Side-chain swaps in a minibinder against a CopY family transcriptional regulator

Target sequence: MPNLGELERSVMNVLWDAADPLSVREVQDALGDRDLAYTTVMTVLDRLGGKDMVDRERDGRAFRYVARMTRDAATSEVLHAALDASGDRTSALLHFARTVDPSEAAALRAVLAEIEAADDSA

Starting binder, 63 residues: MNMSEYFTEEEIEFLRLMIKDFRGKGFSKDEIREKIMEYFRDTGKFEVSDEAFLMVLNELLNQ

The predicted pose of the binder on its target:
Amino acid sequence: MPNLGELERSVMNVLWDAADPLSVREVQDALGDRDLAYTTVMTVLDRLGGKDMVDRERDGRAFRYVARMTRDAATSEVLHAALDASGDRTSALLHFARTVDPSEAAALRAVLAEIEAADDSA
Amino acid sequence: MNMSEYFTEEEIEFLRLMIKDFRGKGFSKDEIREKIMEYFRDTGKFEVSDEAFLMVLNELLNQ
């Protein structure tokens, strides 16, 4: 996840929670408790487009916006950036691994086994 | 240009404020035109043709 401001993050959460792409008005309505101007929401969506976080597609007369990656994919990018910044990816990763709870450990074990099976089948 | 044939003074003032807001955010004239046309199409708040709306918008952008 790129360096997002609080409002940018709120908009991304709206897009990730939506079942379908949203127009500017629909994003504004989803954030209606914040009483945001249409121009503010449009400006935030434009900034997110410049950060490669959203795509714009035409649906009838208006554009609709969709997140380019899932919430999990964006979170994975943040994790990778943190590891890259550590200076020793392996040491940071091993330290993190010692803090996971048993359910997280089981999930990681399952995914690693899946990855190893795929590599052996290539 | 006879804007009053298409819009009330309140509607014209709203558009002027929208243009001012986008200019303050650093958008170019062409970008503002595109964004305000999208607003028009998205909200349906103005009961005029695309051509009539664009004519008034261009007049306001040149002020």

The site on this CopY family regulator combined helical residues (V24, R25, Y38, T39, T40, M42, T43, D46, R47), strand residues (R56, F63, Y65) and loop residues (S23, R61). The binder's first helix lay against target T39, M42 and T43, while its second reached Y38, M42 and the strands. All structures and outcomes here were computed, and none was tested at the bench.

1. E38P on the binder sent predicted binding far below that of the starting design. E38, in helix 2, had rested against target M42 and F63, whereas the proline variant could not be placed reliably. Proline lacks a backbone NH and probably disturbed the helix.

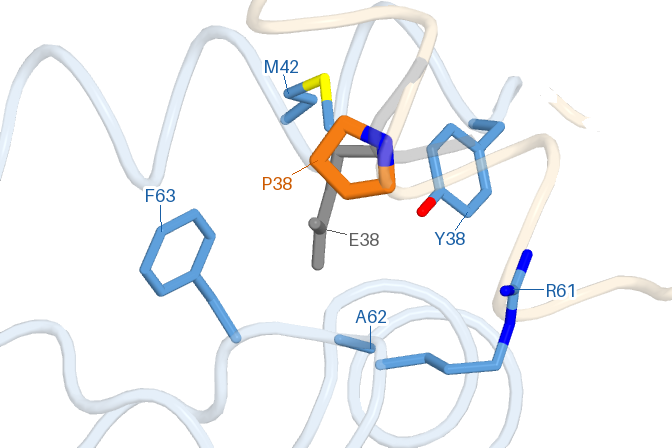
E38P overlaid on the earlier pose near target M42 and F63, with the old side chain gray, the new one orange and target residues blue. The close-ups each come from a single predicted structure, whose polar contacts are dashed; the discussion ignores those that don't recur across predictions.

2. The binder swap T43I greatly weakened predicted affinity. This helix 2 threonine had touched target Y38, and with isoleucine no dependable pose emerged. The extra bulk or the missing hydroxyl may have been responsible.

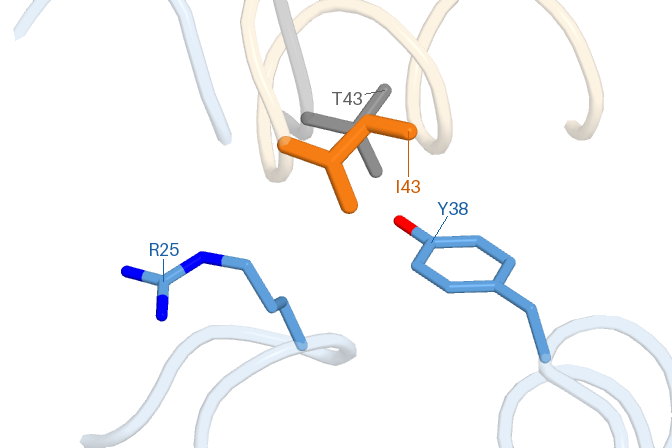
T43I overlaid on the earlier pose, beside target R25 and Y38.

3. When E38M was introduced, the modelled complex was weaker. Methionine might seem a natural partner for target M42 and F63, but the binder's placement became uncertain, suggesting that a greasy side chain could not do all that glutamate did.

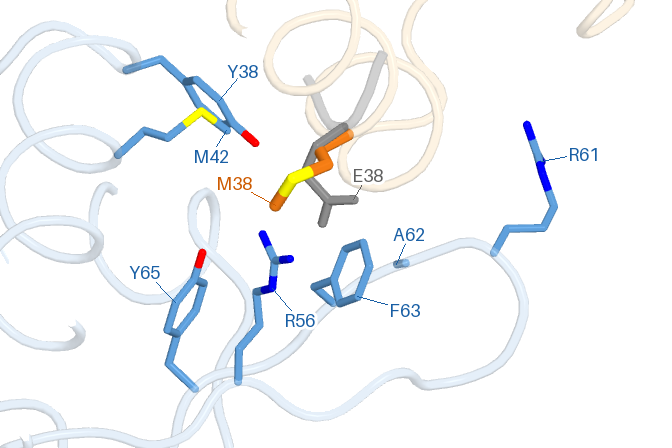
E38M with target M42, R56, F63 and Y65.

4. The E38W variant was dropped, as it was predicted to bind worse. It gave no trustworthy pose, perhaps because the large indole fitted poorly where glutamate had met target M42 and F63.

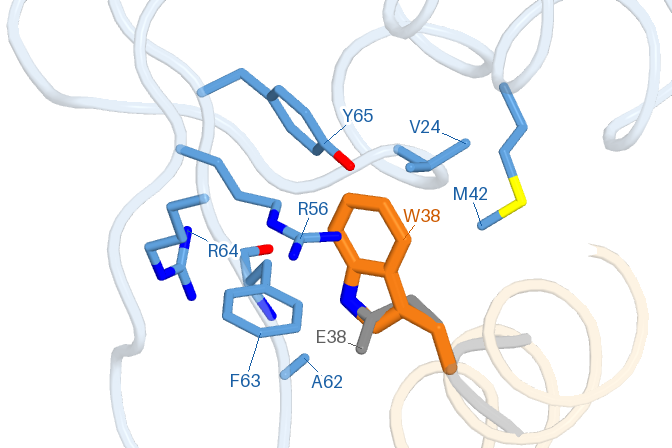
E38W overlaid on the earlier pose, near target M42, R56, F63 and Y65.

5. R41Y on the binder raised predicted binding. In helix 2, R41 had leaned on target R61, with its positive charge close to both that residue and target R58. Tyrosine kept the R61 contact and presumably relieved the repulsion. This variant became the working design.

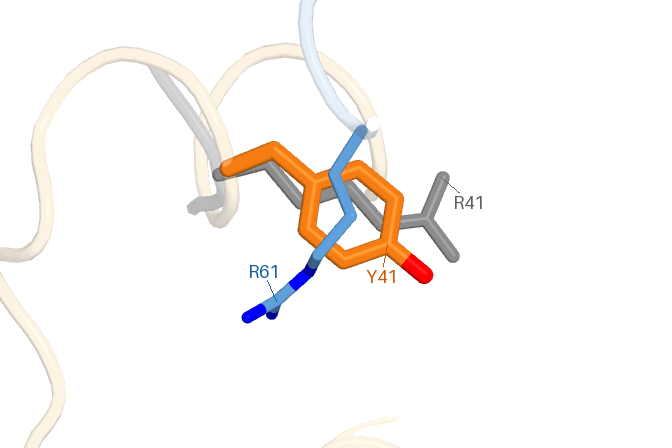
R41Y beside target R61.

6. The swap E34F weakened computed affinity relative to the working design. Binder E34, in helix 2, had formed a salt bridge with target R56. Phenylalanine lay against target R56 and F63 instead, which apparently did not repay the lost charge pair.

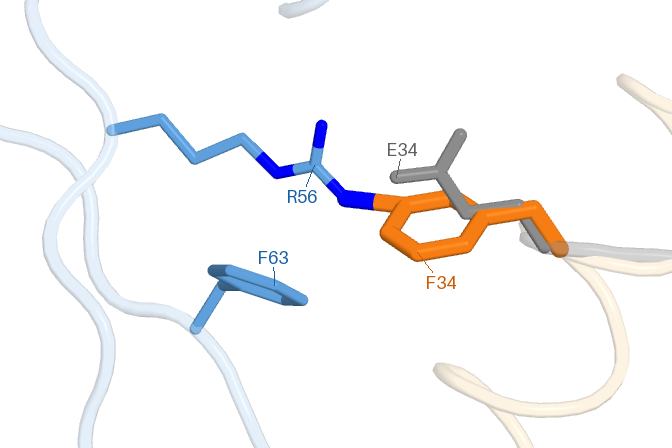
E34F with target R56 and F63.

7. When E38W was introduced alongside Y41, the predicted complex was much weaker. In this background, binder E38 made a salt bridge to target R56 and a hydrogen bond to Y65, besides touching M42 and F63. Tryptophan contacted target M42, R56 and F63 but made neither polar bond, and binder E34 lost its own bridge to R56. Leaving that arginine without either acid probably contributed.

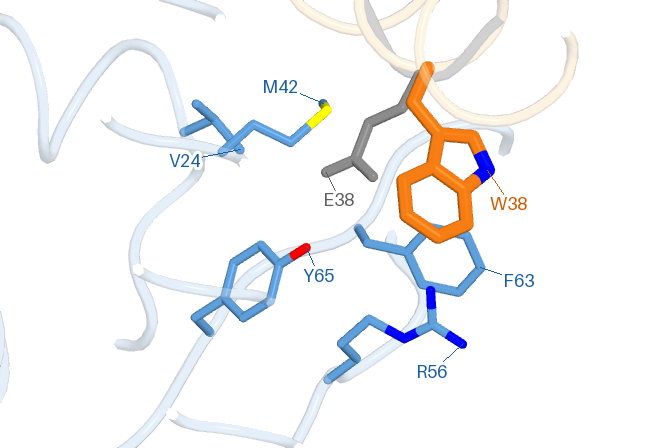
E38W among target V24, M42, R56, F63 and Y65.

8. The F14E variant was a keeper, predicted to bind better. Neither residue at this helix 1 position made a lasting contact with the target, so the contacts did not explain the gain. The working design now carried F14E and R41Y.

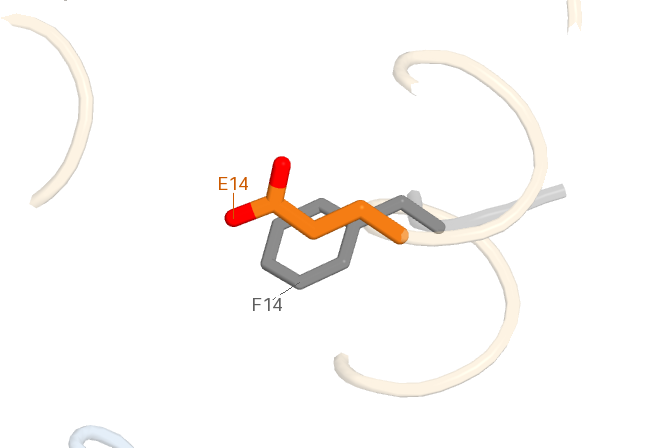
F14E, with no target residue near enough to draw.

9. E38W on this updated binder brought predicted binding sharply down. Tryptophan touched only target A62 and F63, giving up glutamate's bonds to R56 and Y65 and its contact with M42. Binder F27 also came away from target D46, hinting that the disturbance spread along the interface.

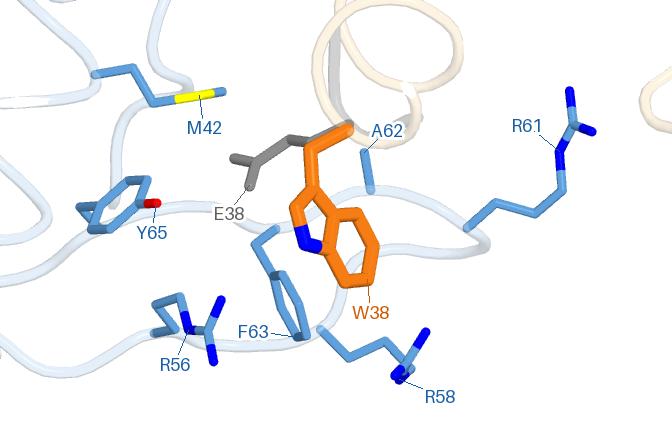
E38W with target M42, R56, A62, F63 and Y65.

10. The swap Y41N lowered expected affinity. Asparagine stayed against target R61 and added a hydrogen bond to it, while binder T43 gained a contact with target Y38. The added contacts did not account for the loss, though a broad ring may simply suit arginine's flat guanidinium group better than a small amide does.

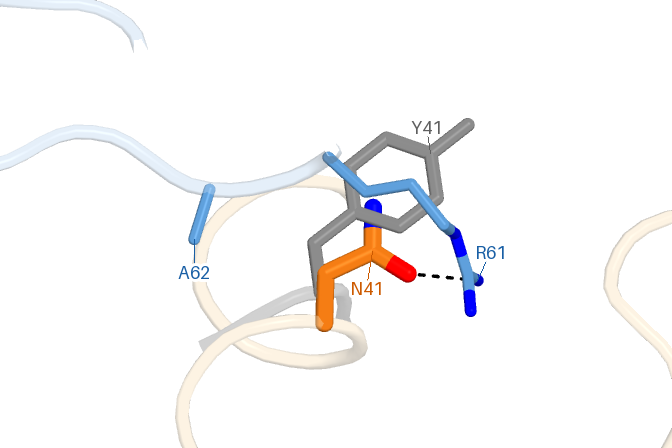
Y41N beside target R61 and A62.

11. When Y39R was introduced, the complex was predicted to be far weaker. Binder Y39, in helix 2, had sat against target Y38, and the arginine variant found no convincing pose. Losing an aromatic pairing and adding positive charge to face an arginine-rich site were both plausible causes.

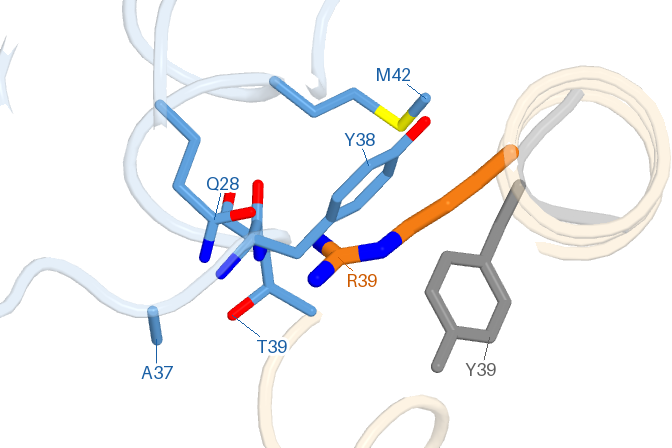
Y39R overlaid on the earlier pose, near target Y38, T39 and M42.

12. The K25L variant brought no real gain or loss in predicted binding. Leucine touched target T43 from helix 1 just as lysine had, and binder D42 picked up a contact with target R25. The lysine's charge seemed dispensable, but the swap was not carried forward.

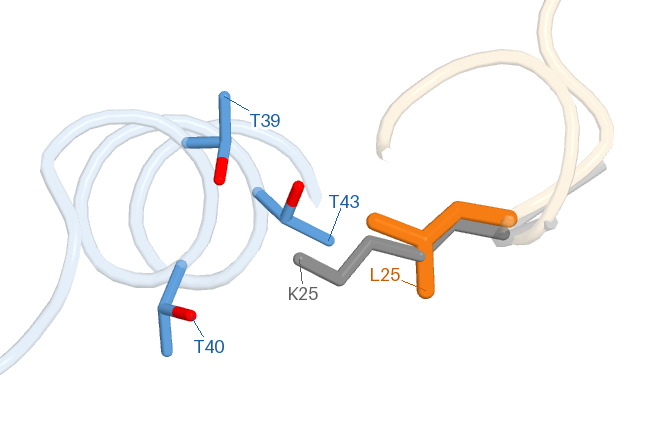
K25L with target T39, T40 and T43.

13. K35Q on the binder cut predicted binding severely. From helix 2, K35 had lain along target M42 and formed a salt bridge with D46. Glutamine is shorter and neutral, and it left the pose unresolved, suggesting that the charge pair helped locate the binder.

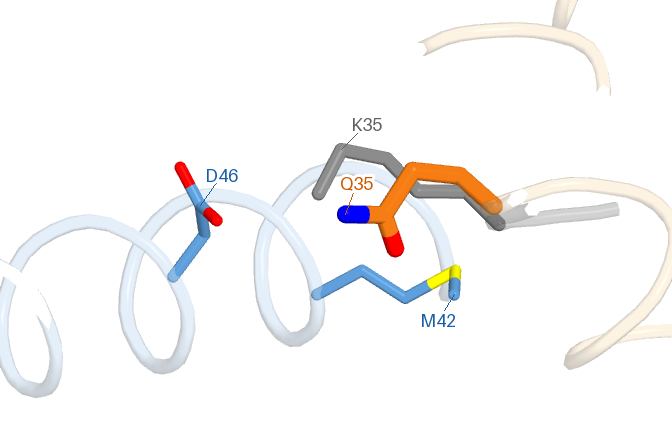
K35Q beside target M42 and D46.

14. The swap E38Q greatly reduced modelled affinity. Glutamine still touched target M42 and F63, but the salt bridge to R56 and the contacts with Y65, hydrogen bond included, disappeared. Since the two side chains are nearly the same size, this round gave the clearest sign that the carboxylate itself mattered.

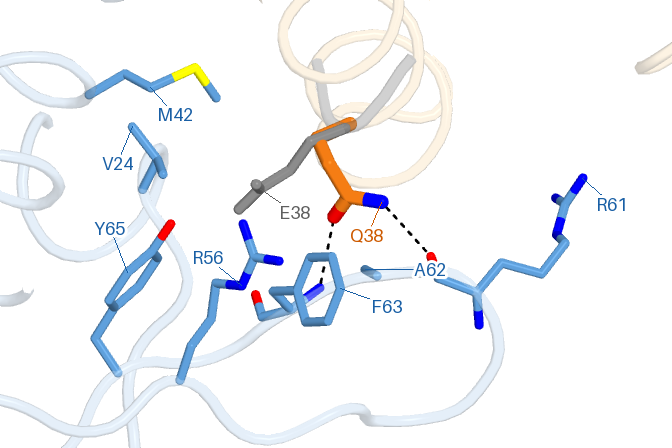
E38Q with target M42, R56, F63 and Y65.

15. When D42N was introduced, the computed complex was much weaker. Binder D42, in helix 2, had hydrogen bonded to target S23, Y38 and the backbone of R25, while also resting on Y38. Asparagine gave no reliable placement. It replaces one accepting oxygen with a donor and removes the charge, which likely broke that network.

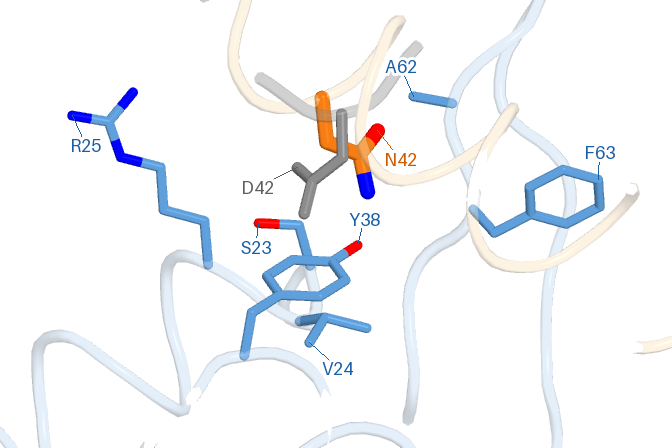
D42N among target S23, V24, R25 and Y38.

16. The F27R variant was dropped, with far worse predicted binding. F27, in the loop after the binder's first helix, had covered target T43 and D46. Arginine formed a salt bridge with D46 but lost T43, and binder K35 ended up near the like charge of target R56. The new bridge apparently could not offset those costs.

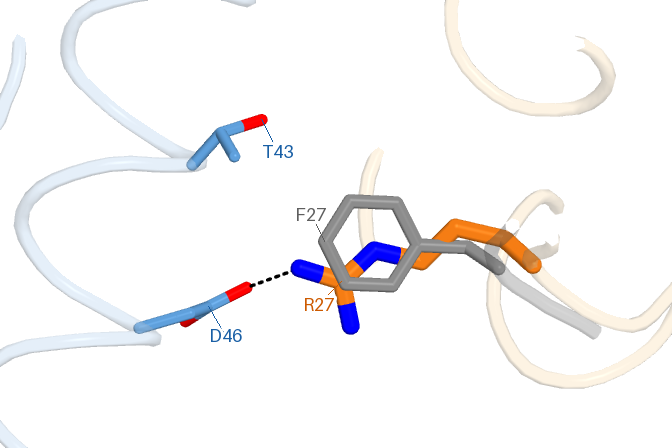
F27R beside target T43 and D46.

17. D42T on the binder pushed predicted binding far down. No credible pose remained to replace the one bonded to target S23, R25 and Y38. Threonine's single hydroxyl probably could not serve all the partners that aspartate's two oxygens had reached.

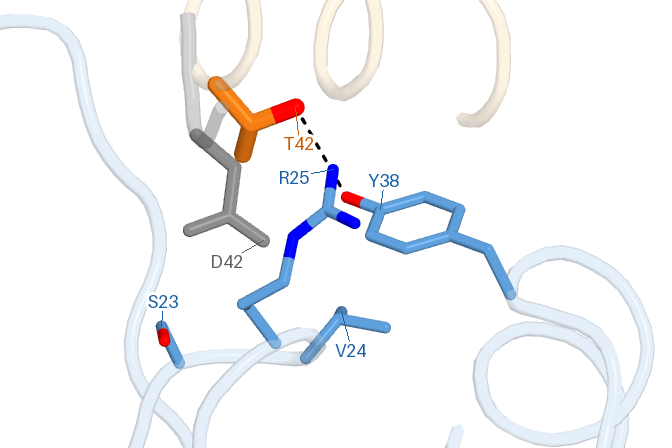
D42T with target S23, V24, R25 and Y38.

18. The swap K25F improved predicted affinity. Where lysine had touched only target T43, phenylalanine spread across T39, T40 and T43. Leucine had also reached only T43, so the benefit seemed to come from the ring's wider coverage more than from hydrophobicity alone. K25F joined the working design.

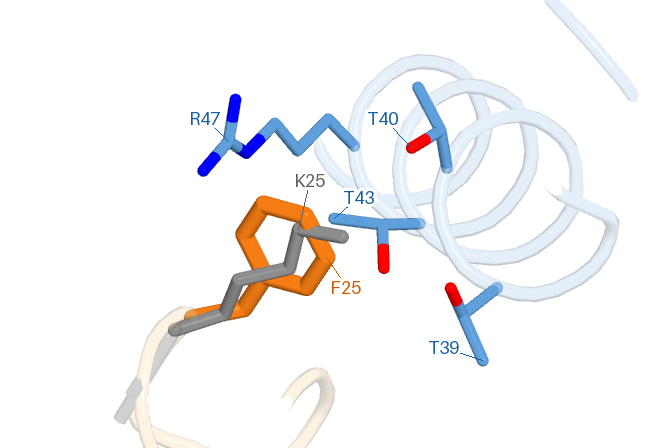
K25F with target T39, T40, T43 and R47.

19. When F27M was introduced, the modelled complex was weaker. Methionine held on to target T43 but lost D46. Binder K35 again came close to target R56, and binder Y41 gained a contact with target A62. As with arginine, a flexible chain seemed a poor substitute for the ring.

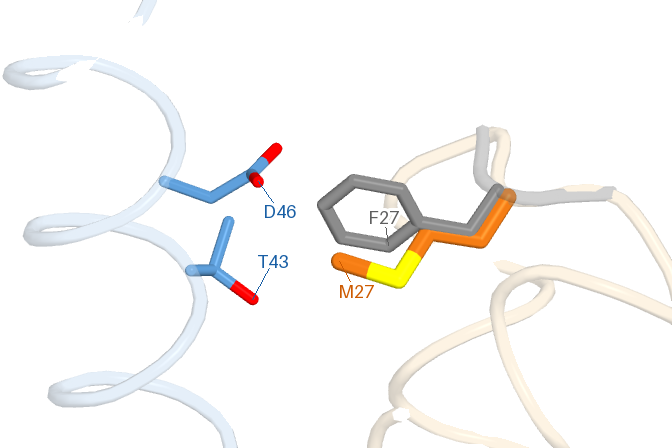
F27M beside target T43 and D46.

The best design overall came from round 18. It carried F14E, K25F and R41Y and was predicted to bind far better than the start, with a confidently modelled interface.

Final binder sequence: MNMSEYFTEEEIEELRLMIKDFRGFGFSKDEIREKIMEYFYDTGKFEVSDEAFLMVLNELLNQ

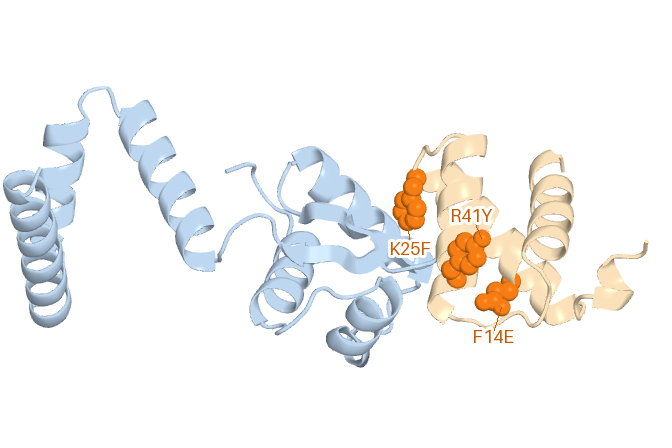
The final complex, with the target pale blue, the binder pale orange and side chains that differ from the start as orange spheres.

The predictions favored three charged anchors on binder helix 2: E38 for target R56 and Y65, D42 for target S23, Y38 and the R25 backbone, and K35 for target D46. Around them, they favored aromatic rings, with binder F25 over target T39, T40 and T43, F27 on target T43 and D46, Y39 on target Y38, and Y41 on target R61. Glutamate beat phenylalanine at binder positions 14 and 34, and threonine beat isoleucine at 43, although none of these made a steady contact in the final complex. Binder M18, D21 and F22 met target T39, and binder D50 paired with target R61, but these were never varied.

The changes to avoid, by these predictions, were replacing an anchor, even with a similar neutral amide, trading the interface rings for smaller or more flexible side chains, and putting positive charge next to the target's arginines.